User: The target is a response regulator receiver protein from Fibrisoma, possibly only one domain of it, and the binder is a nanobody. Residues are numbered sequentially along each chain.
Target sequence: MLHRNCPLIYVVDDDADDTYVLSVLFEENHKDCTVRFLKDGSDLMIRLTHSLDGRLPDLILLDLHMPILSGKEILQLLACDEQLRSIPVAVMSGSDEESVVKYCFQLGAAAFISKIKSYPQLVQAVDGLMKQCLFSTAD
Starting nanobody: QVQLQESGGGLVQPGGSLRLSCAASGDIFSILRMGWYRQSPGKQRELVATIQVWDPTGHVYSVKGRFTISRENAKNAWYLQMNSLKPEDTGVYYCHALSVRKRQSWGQGTQVTVSS

A model of the two together, with the target as the first chain:
């Protein structure tokens, strides 16, 4: 069976190298997940508001620095919608400065992952986040 | 649900230190992030420190310098170490937990007063 109640993950990032790394990470470590790679916030909002996957994602990995509609603006938009605000968003950024991290959490991000991690560290962080977000949905 | 109980607030002189404690109970394995917020008179509640409980590769603290968040050895307790305190740090400090599905839990708050 190709369709299940498998976790649905949206990755919003316009950088081809970053999305390639994440695609390999998910393919090697989380084969039971459905992962959608989205280039920008407009594509994300269209998918969410029109329910193009028939359900909301269980987790959004959101790049902070994108042209046109920034990750900060996307966090604000999600927070204003009663149904969308419950979706956990992990912000991914090439900067881990304290002010950036604090600001993301003030905007409602559930988690922050630095892109400067080595690949093994990134695998560990994503695995930890997935276990915490997805295994604790049994209520 | 997660239940949070703060302690350790009080009166301290400028330049002093204070350690706040937060004990968590209930559905603690659902917690994604623990944090401390403060509310000064006439101002909005603001985040002062946070820790991602799920991330073994690095504990991300949103506030560094004078305030440090830490966890007691595999316990359900978190601490805010506050050093070099200033009168501007006066306020009510709240422990906060963000759980899966973005459920939030708040403590009742503990007063910190920095005054000569």
């Amino acid at each position: 069976m190709l369709h299940r109640n498998c976790p649905l993950i949206y990755v919003v990032d316009d950088d081809a190298d970053d999305t390639y790394v994440l695609s390999v990470l998910f393919e090697e470590n989380h084969k039971d997940c459905t992962v959608r790679f989205l280039k920008d916030g407009s594509d994300l909002m269209i998918r969410l508001t029109h329910s193009l996957d028939g359900r909301l994602p269980d987790l959004i990995l959101l790049d902070l620095h994108m042209p046109i509609l920034s990750g900060k603006e996307i966090l604000q938009l999600l927070a204003c919608d009663e149904q969308l605000r419950s979706i956990p968003v992990a912000v991914m950024s090439g900067s881990d400065e304290e002010s950036v991290v604090k600001y993301c959490f003030q905007l409602g991000a559930a988690a922050f992952i630095s892109k400067i991690k080595s690949y093994p560290q990134l695998v560990q962080a994503v695995d930890g986040l997935m276990k915490q977000c997805l295994f604790s949905t049994a209520d | 649900q997660v239940q949070l109980q703060e302690s350790g607030g009080g009166l301290v002189q400028p330049g002093g230190s204070l350690r706040l404690s937060c004990a968590a109970s209930g559905d603690i394995f659902s917690i994604l992030r623990m944090g401390w917020y403060r509310q000064s008179p006439g101002k909005q509640r603001e985040l002062v420190a946070t820790i991602q409980v799920w991330d073994p590769t690095g504990h991300v603290y949103s506030v560094k310098g004078r305030f440090t968040i830490s966890r007691e050895n595999a316990k359900n307790a978190w601490y805010l170490q506050m050093n070099s305190l200033k009168p501007e740090d006066t306020g009510v400090y709240y422990c906060h937990a963000l759980s899966v599905r973005k459920r939030q839990s708040w403590g009742q708050g503990t007063q910190v007063t920095v005054s000569s």
How does this starting design sit on the target?

Advisor: All three CDR loops take part. In CDR1, the backbones of F29 and I31 hydrogen-bond to target Q132, L32 lies against target Q132 and C133, and the R33 side chain reaches target F105 and the backbone of A109. In CDR2, T50 and Q52 meet target F105, and W54 covers a largely nonpolar patch made of target A111, I113, A125, G128, L129 and Q132. In CDR3, L98 touches target A110, V100 meets target C133 and S136, and K102 reaches the target loop R85 to P88. Framework residue L47 adds contacts with target K102 and F105. Everything here, the structures as well as the verdicts on binding, is calculated by a model; none of it has been measured in a laboratory.

User: The first round makes one substitution in CDR3, L98F. What does it do?

Advisor: Predicted affinity increases, so F98 enters the current lead. Both the old leucine and the new phenylalanine rest on target A110. The larger aromatic ring probably covers this nonpolar spot better, but that is an inference. The other contact changes don't explain the gain, since the binder's L47 loses target F105 and its K102 loses target S86 and P88.

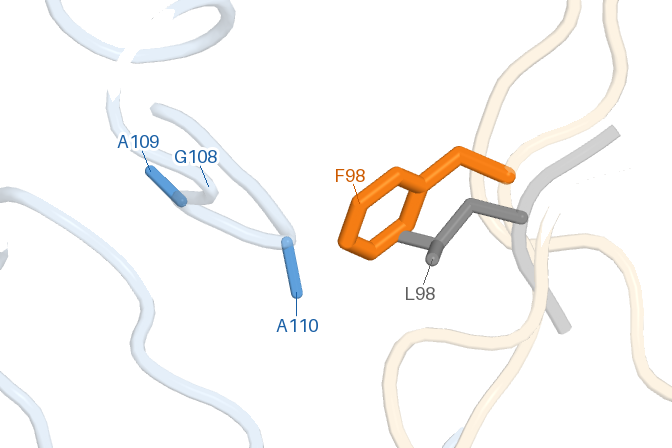
Close-up of L98F, with the old side chain in gray, the new one in orange and target residues G108, A109 and A110 in blue. In every panel, a dashed line is a polar contact in that particular model; the text counts only contacts that most of the models share.

User: The next round stays in CDR3 with R103Y. R103 lies against target D139, at the end of the target chain, and its side chain hydrogen-bonds to the backbone there. What does tyrosine do?

Advisor: The calculation sees essentially no change, and the current lead keeps R103. Y103 has no lasting contact with the target, so the link to D139 disappears at no visible cost. Perhaps that contact, at the very end of the chain, was worth little to begin with.

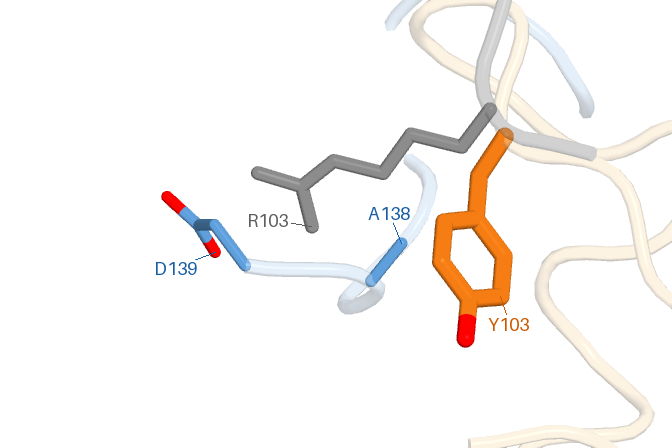
Close-up of R103Y, with target residues A138 and D139 drawn.

User: Now back to position 98 with F98V. How does valine compare with phenylalanine?

Advisor: It is disfavored by the calculation, and F98 stays. V98 no longer holds on to target A110, probably because its side chain is too small to fill the space. The binder's L47 regains target F105, but its K102 loses contact with target R85.

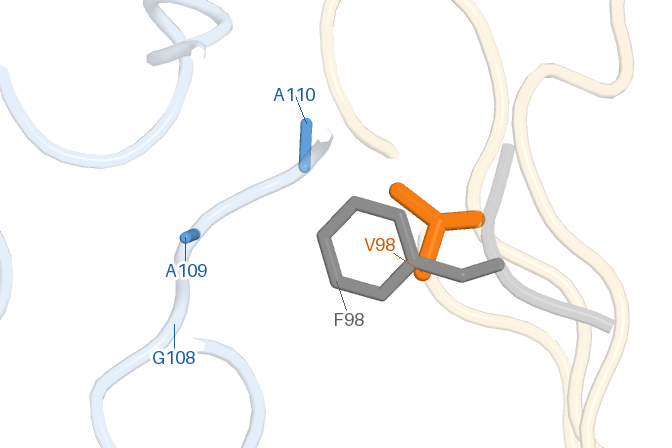
Close-up of F98V, with target residues G108, A109 and A110 drawn.

User: The following round returns to R103, this time with R103G. What comes of removing the side chain altogether?

Advisor: This substitution is predicted to boost binding by a large margin, and G103 joins F98 in the current lead. The contacts with target D139 go, and G103 itself only grazes target S86. The gains are at other binder residues: the R33 side chain adds a hydrogen bond to the backbone of target A110, while Y37, a framework residue, hydrogen-bonds to the backbone of target F105 and rests against Q106. The binder's K102 gives up target R85 in exchange. With no side chain at 103, the loop may be freer to settle in a way that allows this.

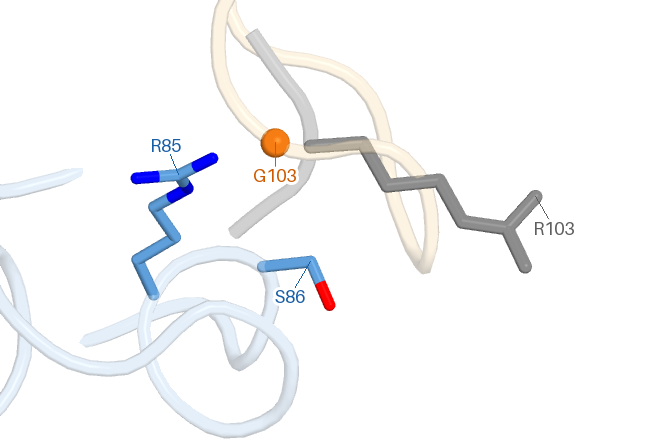
Close-up of R103G, with the old binder laid onto the new pose and target residues R85 and S86 drawn.

User: On that lead, F29R swaps an aromatic residue in CDR1 for a charged one. Does it matter?

Advisor: Predicted affinity stays about level, so F29 is kept. The hydrogen bond to target Q132 survives because the binder's backbone makes it. The arginine side chain adds a salt bridge with target D139 and contact with F135, while the binder's Q52 loses its packing against target A111 and F112. The gains and losses may simply offset each other.

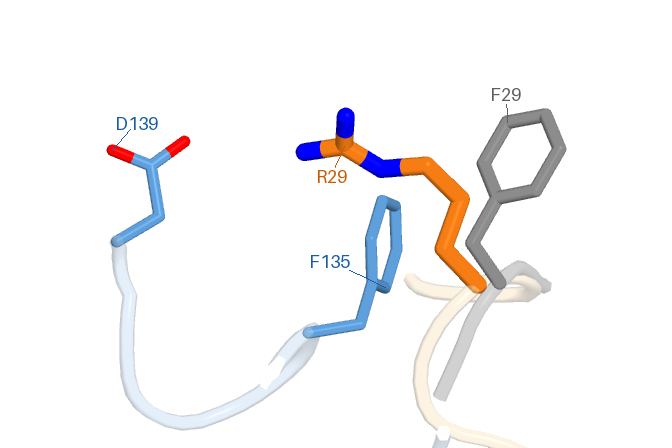
Close-up of F29R, with target residues F135 and D139 drawn.

User: The next round puts an acidic side chain at the glycine, G103D. What is the result?

Advisor: Predicted affinity falls, and glycine remains. D103 finds no stable partner on the target. The binder's Y37 loses both target F105 and Q106, and L47 loses F105, although K102 picks up target R85 again. Having any side chain here may unsettle the arrangement that came with glycine.

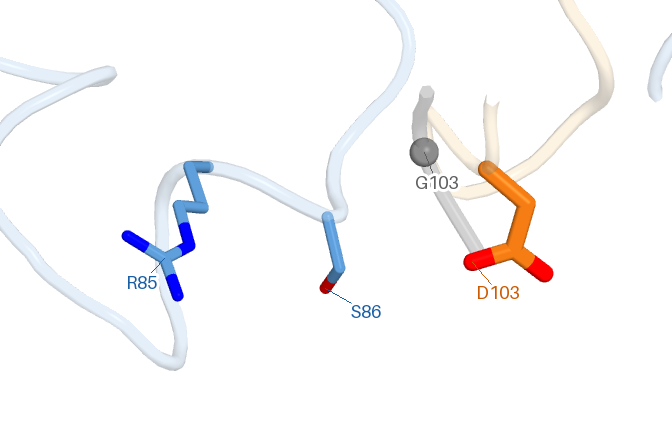
Close-up of G103D, with target residues R85 and S86 drawn.

User: Four substitutions now go in together: F29V, S30Y, T50F and V100R. How does the set fare?

Advisor: The combination is predicted to diminish binding, and the current lead is unchanged. V29 keeps the backbone hydrogen bond to target Q132, and Y30 makes only slight contact there. F50 extends from target F105 to V101. R100 stays on target C133, adding a side-chain hydrogen bond to its backbone, but leaves S136. The binder's D55 even gains a salt bridge with target K117. Against this, Y37 loses target F105 and Q106, and L47 loses F105. Those losses may outweigh the gains, but the round can't say which substitution is to blame.

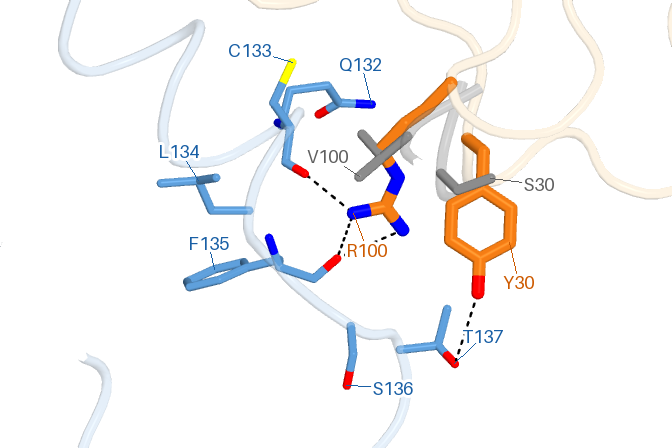
Close-up of V100R and S30Y, with target residues Q132, C133, L134, F135, S136 and T137 drawn.

User: Position 103 comes up again with G103S. Is a small polar side chain tolerated?

Advisor: No, predicted affinity decreases sharply, and G103 stays. S103 makes no lasting contact with the target. The binder's Y37 again loses target F105 and Q106, and F98 lets go of target P88. Even a side chain this small seems to cost the loop its favorable placement, though that is an inference.

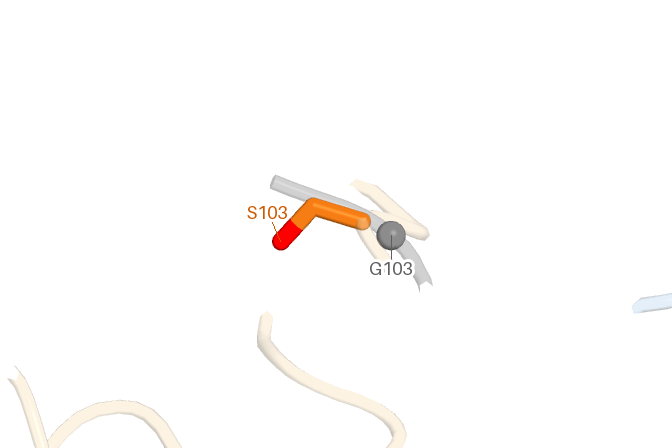
Close-up of G103S, with the old binder laid onto the new pose and no target residue close enough to be drawn.

User: And G103T, which is slightly bulkier?

Advisor: It is strongly disfavored by the calculation, so the lead keeps its glycine. T103 gains no stable contact of its own, and the binder loses the same Y37 and F98 contacts as with serine. K102 does recover target R85, which evidently doesn't compensate. The likely problem is again the presence of a side chain.

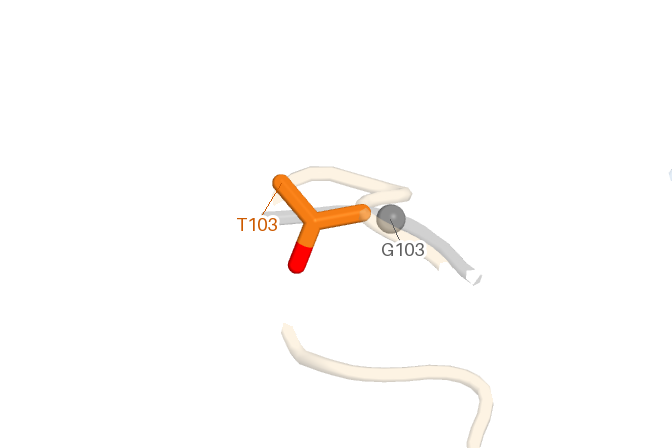
Close-up of G103T, with the old binder laid onto the new pose and no target residue close enough to be drawn.

User: The next round changes CDR1 and CDR2 together, with L32N, T50Q, Q52H and D55T. What happens?

Advisor: Predicted affinity drops steeply, and the lead stands. The model can't place this variant reliably, so its new contacts can't be read. In the lead, L32 lies on target Q132 and C133, T50 on F105, and Q52 on F105, A111 and F112 with a side-chain hydrogen bond to the F112 backbone; D55 makes only light contact. Replacing nonpolar L32 with polar asparagine may hurt, but the four changes can't be separated.

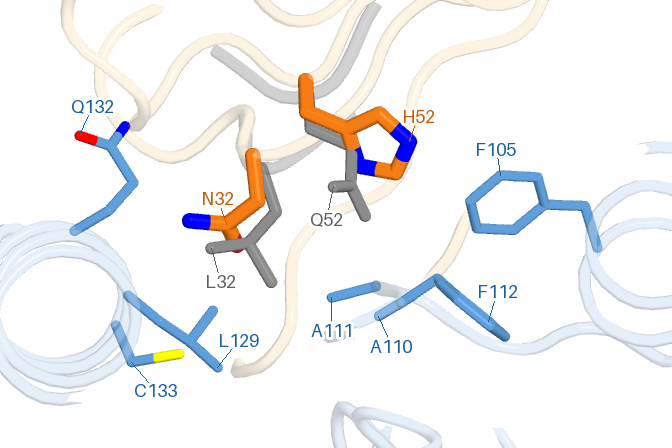
Close-up of Q52H and L32N, laid onto the earlier design's pose, with target residues F105, A110, A111, F112, L129, Q132 and C133 drawn.

User: F98Y keeps the aromatic ring and adds a hydroxyl. Does that change anything?

Advisor: Hardly, as the prediction is about even, and F98 is retained. Y98 still rests on target A110 but leaves P88. Elsewhere, the binder's Y37 loses target Q106 and Q52 loses A111. The shared aromatic ring probably matters more than the hydroxyl.

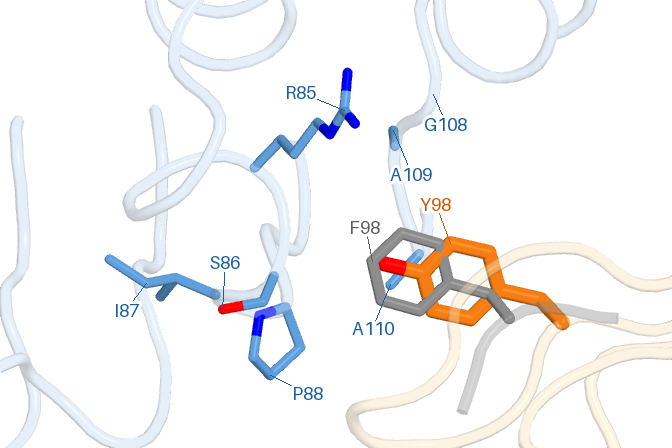
Close-up of F98Y, with target residues R85, S86, I87, P88, G108, A109 and A110 drawn.

User: Another round at the glycine tries G103N. What is the verdict?

Advisor: Binding is predicted to weaken greatly, and G103 stays. N103 has no lasting target contact. The binder's K102 recovers target R85, including a hydrogen bond to its backbone, and Y61 reaches target F112. But R33 loses its hydrogen bond to the A110 backbone, and Y37 loses target F105 and Q106. As with the other replacements for this glycine, the added side chain is the probable cause.

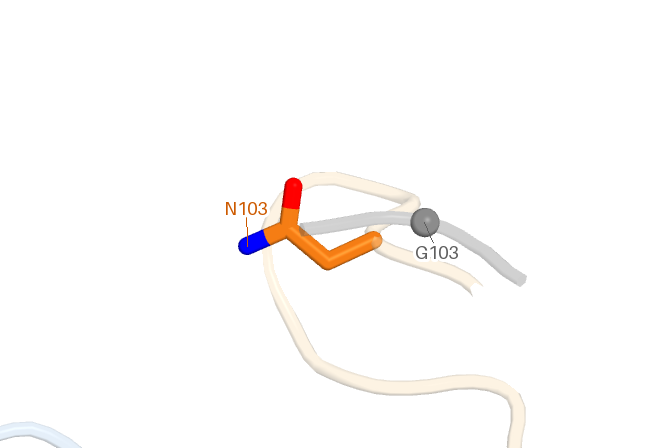
Close-up of G103N, with the old binder laid onto the new pose and no target residue close enough to be drawn.

User: W54Y trades the large CDR2 tryptophan for a smaller aromatic residue. How does that go?

Advisor: Predicted affinity falls, so W54 remains. Y54 stays on target A111, G128 and L129 and gains a side-chain hydrogen bond to the F112 backbone, but it gives up I113, A125 and Q132. The smaller ring probably covers too little of this mostly nonpolar patch, and the new hydrogen bond doesn't make up for it.

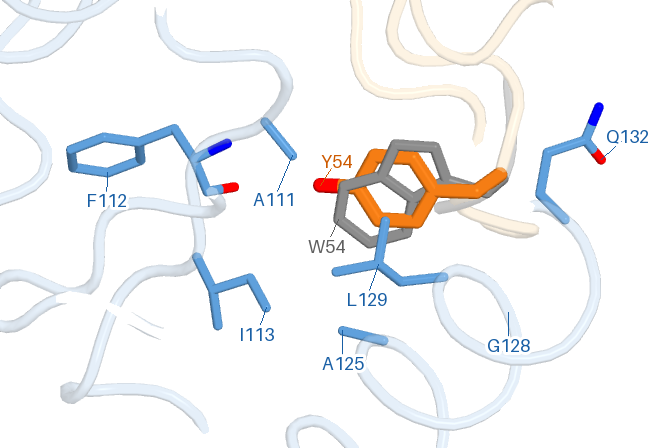
Close-up of W54Y, with target residues A111, F112, I113, A125, G128, L129 and Q132 drawn.

User: CDR1 now takes four substitutions at once: D27N, F29R, S30G and R33L. What is the outcome?

Advisor: The set is favored by the calculation, and all four enter the current lead. L33 rests on target F105 and A110, replacing arginine's hydrogen bonds to the A109 and A110 backbones. R29 now lies on target S136, without the earlier backbone bond to Q132. G30 still brushes Q132, and N27, like D27, has no lasting contact. The binder's Q52 also loses packing on target A111 and F112. The contacts don't clearly explain the gain. F29R alone made little difference earlier, and the other three have not been tried singly.

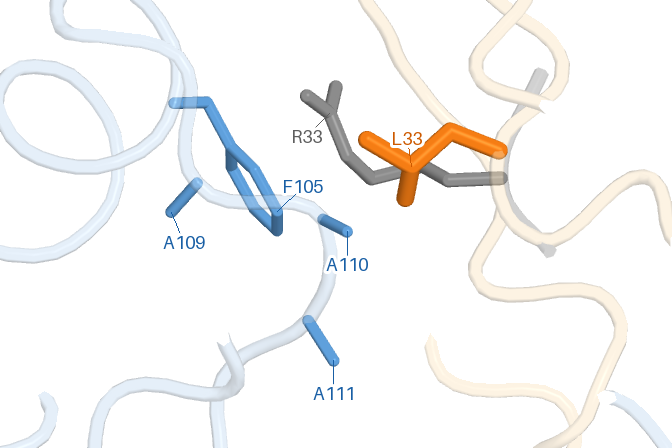
Close-up of R33L, with target residues F105, A109, A110 and A111 drawn.

User: L33N then tests that new leucine. Does a polar side chain do as well?

Advisor: About as well, since predicted affinity barely moves, and L33 stays. N33 keeps target F105 and swaps its packing on A110 for a side-chain hydrogen bond to the A110 backbone. The R29 backbone also regains target Q132. Polar and nonpolar contacts seem interchangeable here.

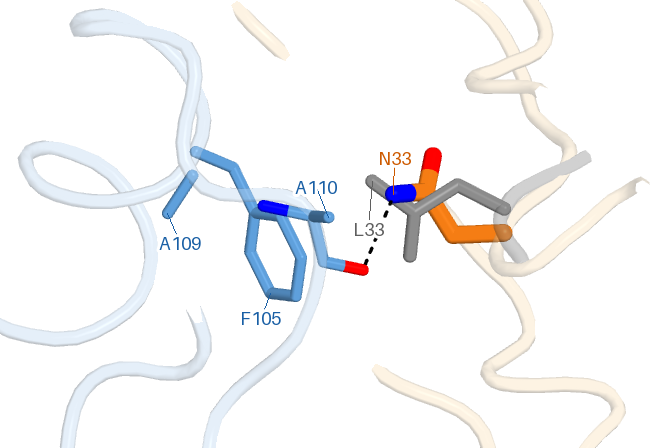
Close-up of L33N, with target residues F105, A109 and A110 drawn.

User: The next round combines L33S, T50K, F98D and K102R. How does it compare with the current lead?

Advisor: Predicted affinity falls a long way, and the lead is unchanged. The variant has no dependable modelled position, so its contacts can't be compared. In the lead, L33 and F98 both rest on target A110, T50 meets F105, and K102 only skims S86. Placing a charged aspartate where F98 meets a nonpolar surface is a plausible problem, but no single change can be singled out.

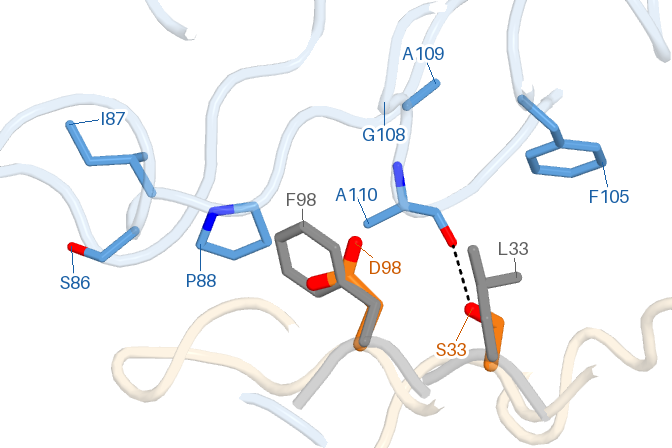
Close-up of F98D and L33S, with target residues S86, I87, P88, F105, G108, A109 and A110 drawn.

User: Which design comes out on top, then?

Advisor: The lead from the four-part CDR1 round. It carries D27N, F29R, S30G, R33L, L98F and R103G, and its predicted affinity is far above that of the starting design.
Final nanobody: QVQLQESGGGLVQPGGSLRLSCAASGNIRGILLMGWYRQSPGKQRELVATIQVWDPTGHVYSVKGRFTISRENAKNAWYLQMNSLKPEDTGVYYCHAFSVRKGQSWGQGTQVTVSS

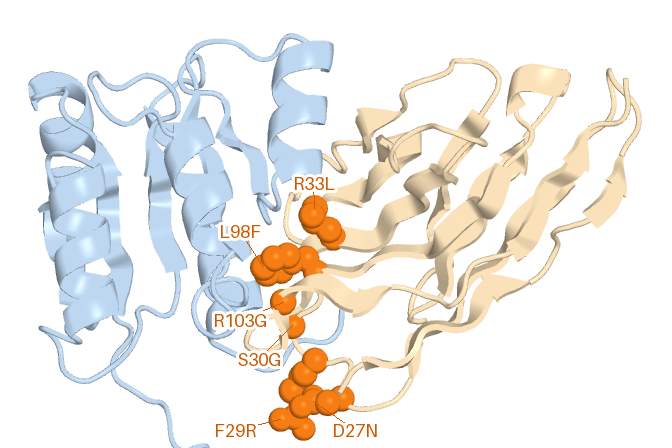
The whole final complex, with the target in pale blue, the binder in pale orange and the side chains that differ from the start as orange spheres.

User: What does this target want from a binder?

Advisor: The predictions favor a large aromatic residue at 54, where tryptophan spreads over target A111, I113, A125, G128, L129 and Q132; tyrosine keeps only part of that cover. At 98 they favor an aromatic side chain against target A110. Phenylalanine and tyrosine score alike, leucine and valine do worse, and aspartate appeared only in a failed combination.

At 103 they favor glycine. Arginine, aspartate, serine, threonine and asparagine are all predicted to be worse, and tyrosine merely matched arginine before glycine arrived. Each replacement of the glycine also cost the binder's Y37 its contacts with target F105 and Q106, so that tyrosine looks worth keeping, though it was never varied itself.

CDR1 is more forgiving in places. Position 29 accepts phenylalanine or arginine, and 33 accepts leucine or asparagine. L32, T50 and Q52 sit against the target in the final model, and changing them together with other residues went badly, so leaving them alone is the cautious choice, not a proven rule. The same caution covers V100 and K102, which were changed only within losing groups. Above all, the predictions advise against shrinking the aromatic residues at 54 and 98, or adding any side chain at 103 just to gain another contact.